Student: What is the target, and where is its site?

Tutor: It is Cas2, a CRISPR-associated endoribonuclease from Cyanophyceae. The site spans strands, helices and nearby loops.

Student: The binder is an antibody Fv, numbered sequentially along each chain.

Target: MLLYVVAYDIPCNKRRKKVSDLLEGYGQRVQYSVFECQLTTDQYNELRKRLKKQVKLAEDLPTRWGN

Starting design: VH: QVQLPESGPRLVKPSETLSLTCSVSGEGSSISNHPWTWIRQHPGKGLEWIGNIDDDEDTYYSPSLKTRLTISIDTSKNQFYLRLNSATAADTAVYYCARLNYVLGIIIAPNGLIDVWGQGTTVTVSS VL: DIVMTQSPLSLPVTPGEPASISCRSSQSVQSSNGVIFLDWYLQKPGQSPQLLIYLASRRASGVPDRFSGSGSGTYFTLKISRVEAEDVGVYYCMQSLQLPPTFGQGTKVEIK

Tutor: Every structure and binding change here is a model's prediction, not a measurement.

Student: Step 1 makes VH V103->I, VH L104->Y and VL R58->V. On the target, V103 touches R48, L51 and K52; L104 touches V55 and K56; R58 touches V5 and pairs with E36. True or false: this outperforms the parent, our best design so far.

Tutor: False, it is predicted to underperform. No reliable pose emerges. Removing the salt bridge may hurt, but no edit is isolated.

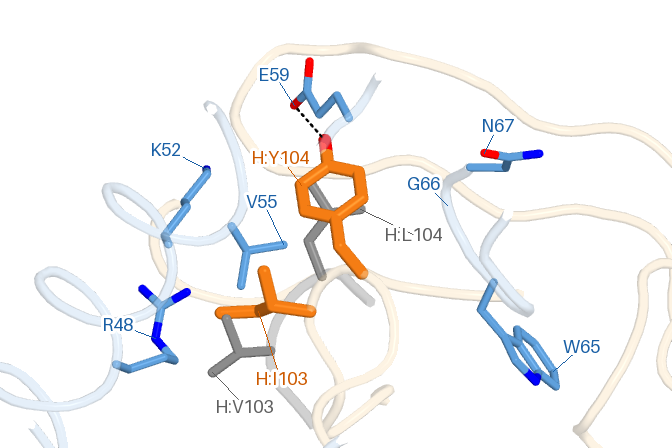
VH L104->Y and V103->I with target R48, K52 and V55; old side chains are gray, new ones orange and the target blue. In every panel, a dashed line is a polar contact in that particular model; a bond that most other predictions lack is treated as absent in the text.

Student: Step 2 makes VH L104->W, G105->Y and I108->H. L104 meets target V55 and K56, G105 grazes D9 and W65, and I108 rests against V6, Y44 and L51. Does binding strengthen?

Tutor: No, predicted binding stays about the same, so the parent remains. The pose differs, and the new residues make only faint or unsteady contacts, leaving the tie unexplained.

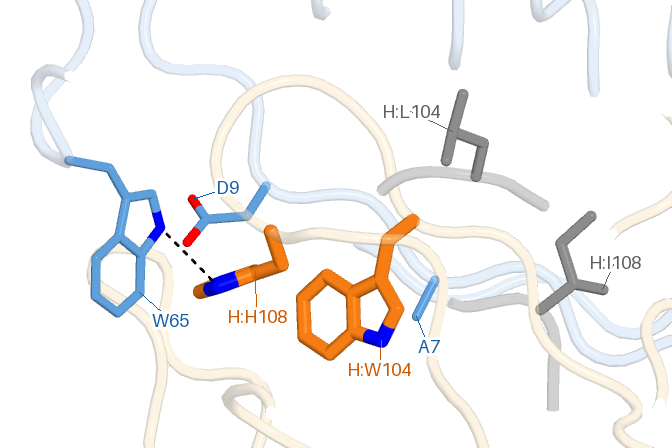
VH L104->W and I108->H with target A7, D9 and W65.

Student: Step 3 is VL V35->F, where valine lies against target S33 and V34. Can you check whether the target gains a stronger partner?

Tutor: No, a weaker one is predicted. The pose becomes uncertain, perhaps because the ring is too bulky here.

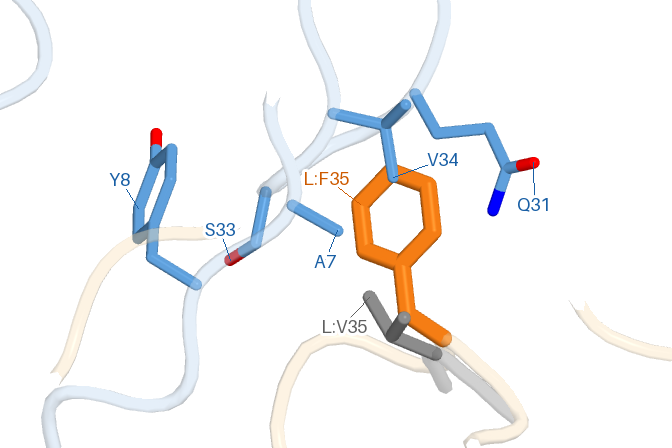
VL V35->F, laid onto the parent's pose, with target S33 and V34.

Student: Step 4 is VH P35->N, where proline leans on target R48. True or false: it beats the parent.

Tutor: True, by a large predicted margin, and it becomes the parent. Asparagine hydrogen-bonds to R48, and VH N33 gains a backbone hydrogen bond to target Y44. A polar side chain and freer backbone may seat CDR-H1 better.

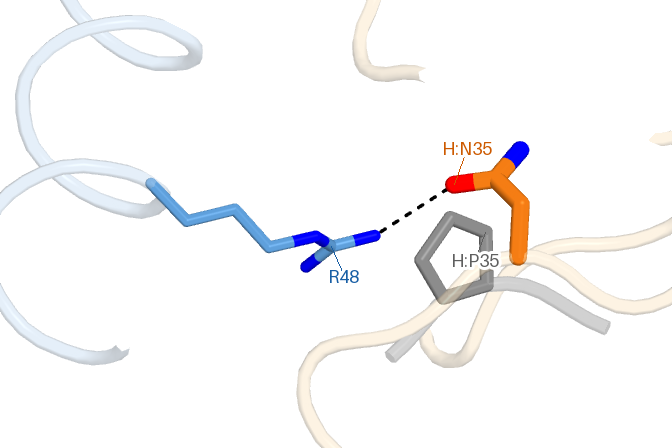
VH P35->N with target R48.

Student: Step 5 makes VH D54->G, VH I107->L and VL S96->R. D54 pairs with target K52, I107 bonds backbone to backbone with A7 and touches R64, and S96 hydrogen-bonds to R64 and W65. Does binding strengthen?

Tutor: No, predicted binding gets much weaker. L107 keeps the A7 bond, but G54 and R96 have no stable contacts. Removing an acid and adding a base probably suits this positive surface poorly.

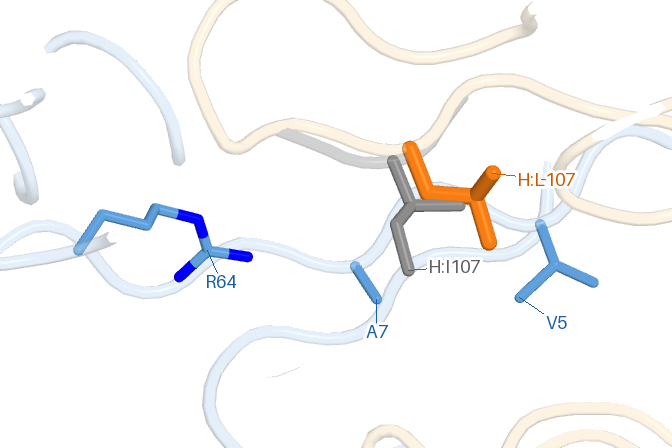
VH I107->L with target V5, A7 and R64.

Student: Step 6 makes VH Y102->N, VH V103->Y and VL S96->T. Y102 touches target W65, V103 touches R48 and K52, and S96 bonds to R64 and W65. Is this a stronger partner?

Tutor: No, a far weaker one in the model. T96 keeps its bonds, N102 only grazes W65, and Y103 loses R48. Poorer packing may be responsible.

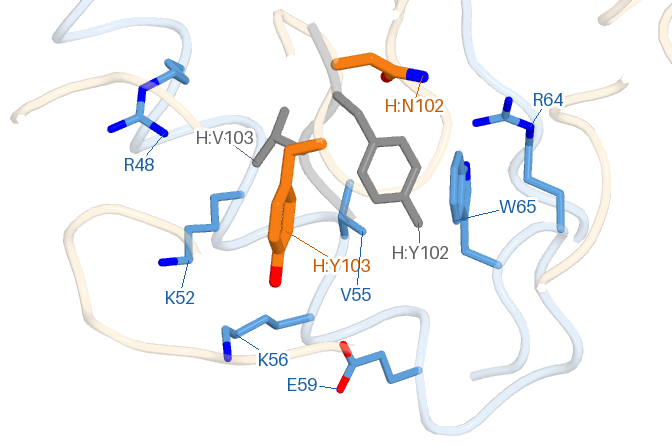
VH V103->Y and Y102->N with target R48, K52 and W65.

Student: Step 7 is VL N33->L, where asparagine touches target Y32. True or false: it outperforms the parent.

Tutor: False, it is expected to underperform. Leucine keeps Y32 and adds R16, so the contacts don't explain the loss.

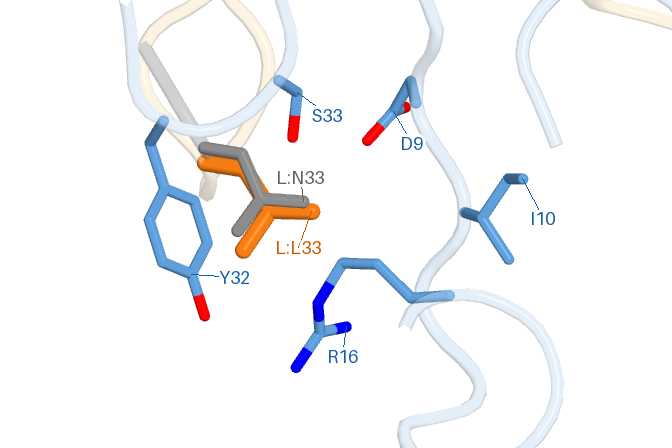
VL N33->L with target R16 and Y32.

Student: Step 8 makes VH D54->E, VH T59->N and VL V35->S. D54 pairs with target K52, T59 has no stable contact, and V35 touches S33 and V34. Does binding strengthen?

Tutor: No, computed binding weakens. E54 pairs with R48 and K52, but VH D55 loses both and VH N35 loses R48. N59 and S35 make only glancing contacts. The longer acid may displace its neighbours.

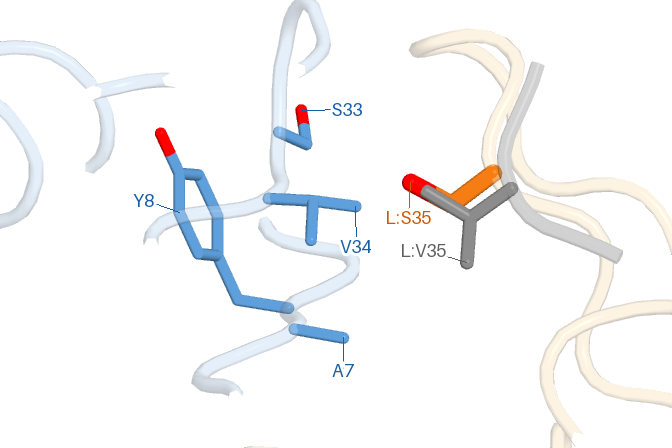
VL V35->S with target S33 and V34.

Student: Step 9 makes VH H34->E, L104->Y and I108->R. H34 hydrogen-bonds to target Y44, L104 touches K52, V55 and K56, and I108 meets V6, Y44 and L47. Does the target get a stronger partner?

Tutor: No, a much weaker one is predicted. The pose shifts: E34 only brushes Y44, Y104 keeps just K52, and R108 moves to Y4. Charges plausibly fit badly around this hydrophobic patch.

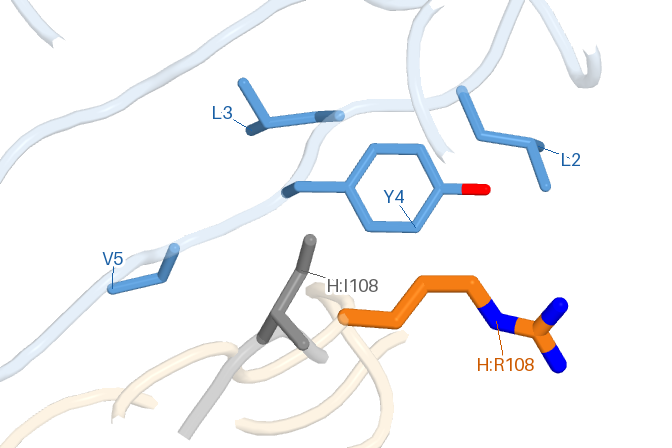
VH I108->R with target Y4 and V5.

Student: Step 10 is VH N33->D. Asparagine touches target N45 and makes backbone hydrogen bonds to Y44 and R48. True or false: this beats the parent.

Tutor: False, it falls behind in the prediction. D33 keeps only the R48 bond, while VH N35 loses its own. The charge may disturb this network.

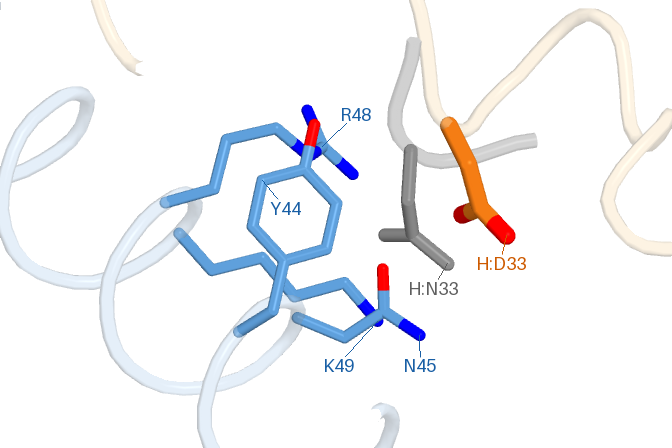
VH N33->D with target Y44, N45 and R48.

Student: Step 11 is VH I107->L alone. Isoleucine bonds to target A7's backbone and touches R64. Does binding strengthen?

Tutor: Yes, predicted binding strengthens, making this the parent. Leucine keeps the bond and now nestles against A7, probably fitting the strand better. That implicates the other edits in step 5.

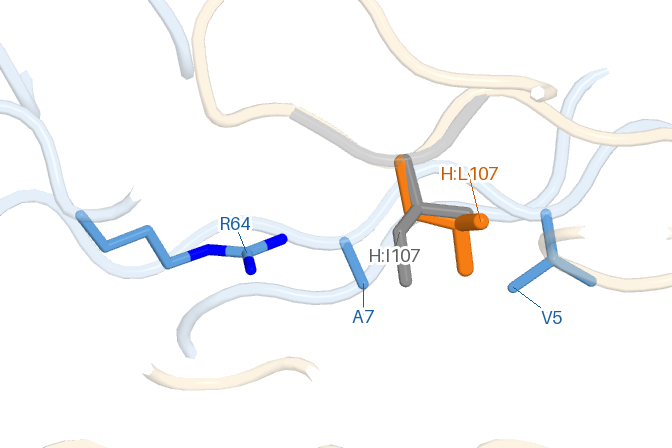
VH I107->L with target A7 and R64.

Student: Step 12 is VL S32->I, where serine grazes target D9. Is this a stronger partner?

Tutor: No, an equivalent one in the model, so the parent stays. Isoleucine also just grazes D9, suggesting a peripheral position.

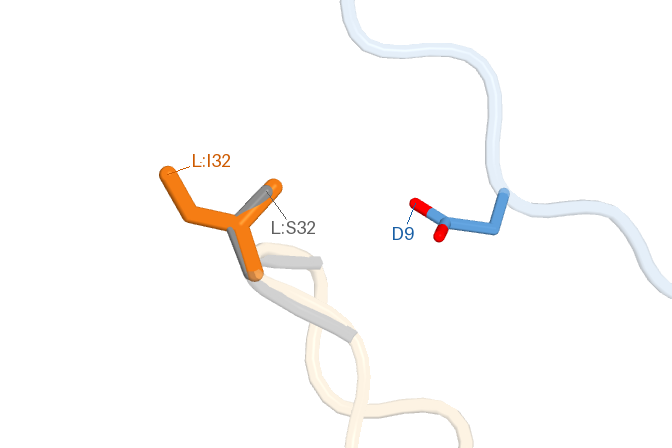
VL S32->I with target D9.

Student: Step 13 is VH Y102->F, where tyrosine lies against target W65. True or false: it outperforms the parent.

Tutor: False, a tie is predicted. Phenylalanine keeps that contact, so the hydroxyl seems dispensable.

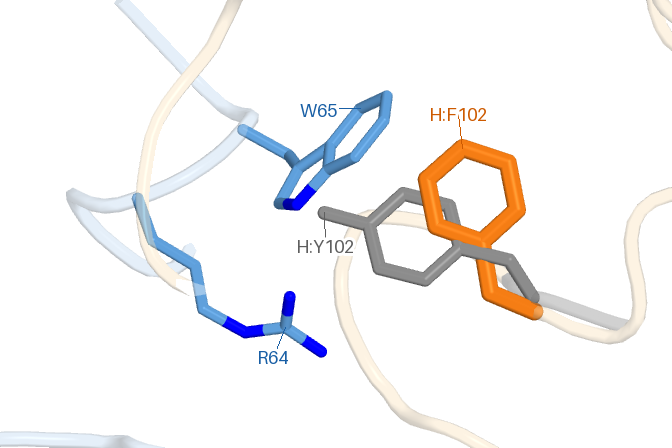
VH Y102->F with target R64 and W65.

Student: Step 14 is VH I106->T, where isoleucine sits among target Y8, V19 and L51. Does binding strengthen?

Tutor: No, predicted binding drops sharply. The pose shifts, threonine merely brushes L61, and VH N33 and H34 lose their bonds to Y44. The smaller, polar side chain probably cannot anchor in this hydrophobic pocket.

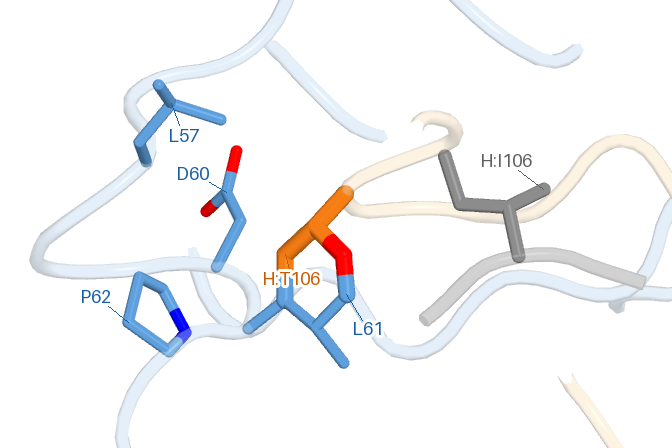
VH I106->T with target L61.

Student: Step 15 is VH L104->Y alone, where leucine touches target K52, V55 and K56. Can you check for a stronger partner?

Tutor: It is computed to be equivalent. Tyrosine keeps those contacts, suggesting the losses in steps 1 and 9 came from the accompanying edits.

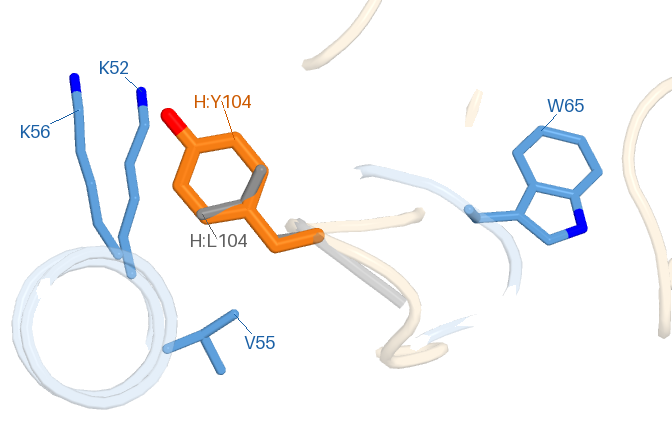
VH L104->Y with target K52, V55 and K56.

Student: Step 16 is VL L97->I, where leucine touches target D9. True or false: it beats the parent.

Tutor: False, they are expected to tie. Isoleucine only skims D9, R64 and W65, so close packing here seems unimportant.

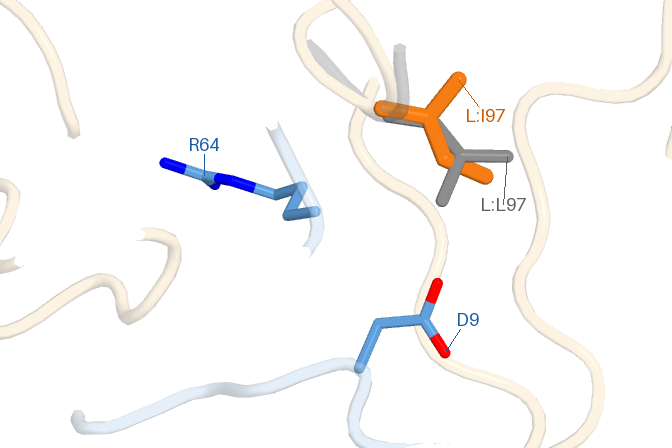
VL L97->I with target D9 and R64.

Student: Step 17 is VH Y60->T. Tyrosine touches target G66 and hydrogen-bonds to N67. Does binding strengthen?

Tutor: No, predicted binding stays about level, and the parent stands. Threonine just touches N67, so gripping the target's tail apparently adds little.

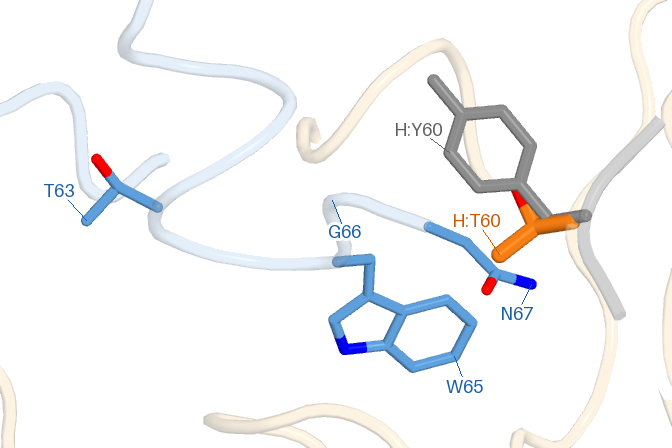
VH Y60->T with target G66 and N67.

Student: Step 18 makes VH Y60->G, Y102->D and L104->G. Y60 meets target G66 and N67, Y102 meets W65, and L104 meets K52, V55 and K56. Is this a stronger partner?

Tutor: Yes, a stronger one is predicted, and it becomes the parent. D102 still touches W65 and forms a salt bridge with R64, G104's backbone bonds to T63, and G60 loses contact. Charge pairing and flexibility may help, though no edit earns sole credit.

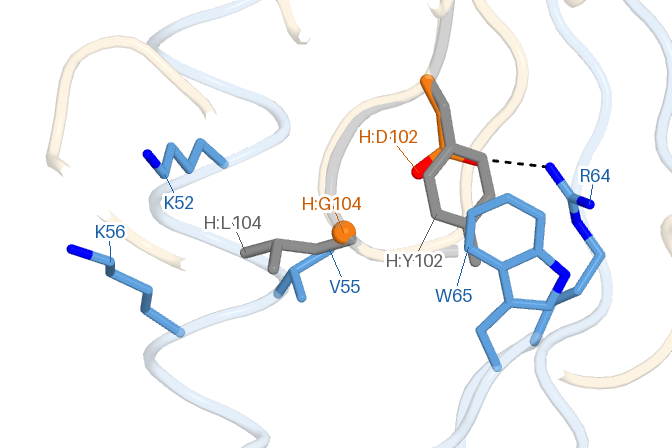
VH L104->G and Y102->D with target K52, R64 and W65.

Student: Which design is best overall?

Tutor: That one, predicted to bind far better than the start. It carries VH P35->N, Y60->G, Y102->D, L104->G and I107->L, although N35's bond to target R48 no longer appears.

Final design: VH: QVQLPESGPRLVKPSETLSLTCSVSGEGSSISNHNWTWIRQHPGKGLEWIGNIDDDEDTGYSPSLKTRLTISIDTSKNQFYLRLNSATAADTAVYYCARLNDVGGILIAPNGLIDVWGQGTTVTVSS VL: DIVMTQSPLSLPVTPGEPASISCRSSQSVQSSNGVIFLDWYLQKPGQSPQLLIYLASRRASGVPDRFSGSGSGTYFTLKISRVEAEDVGVYYCMQSLQLPPTFGQGTKVEIK

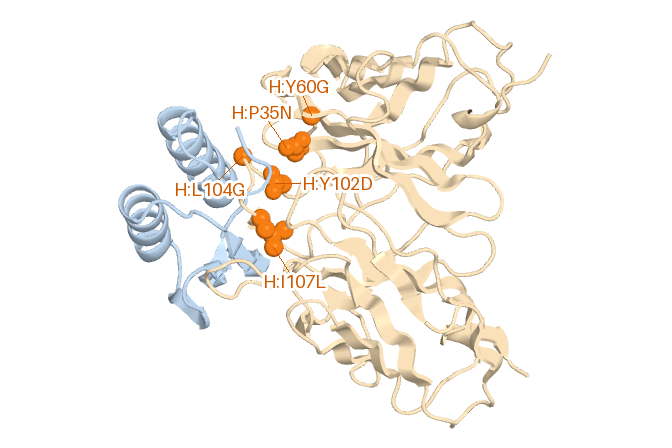
The final complex, with the target pale blue, the binder pale orange and changed side chains as orange spheres.

Student: What does this target want from a binder?

Tutor: The predictions favor a hydrophobic CDR-H3 whose backbone pairs with target V5 and A7. VH I106 fills the pocket at Y8, V19 and L51, leucine suits VH 107, and VH I108 covers V6, Y44 and L47.

Around that core, they favor neutral polar residues at VH 33 to 35, near target Y44 and R48. Acids at VH 54, 55, 56 and 58 meet R48, K52 and K56, and one at VH 102 meets R64. VL S96 bonds to R64 and W65. VH 60, VH 104, VL 32 and VL 97 look tolerant.

They disfavor threonine at VH 106, aspartate at VH 33, leucine at VL 33 and phenylalanine at VL 35. Arginine at VH 108 or VL 96 also looks risky, though each appears only alongside other edits.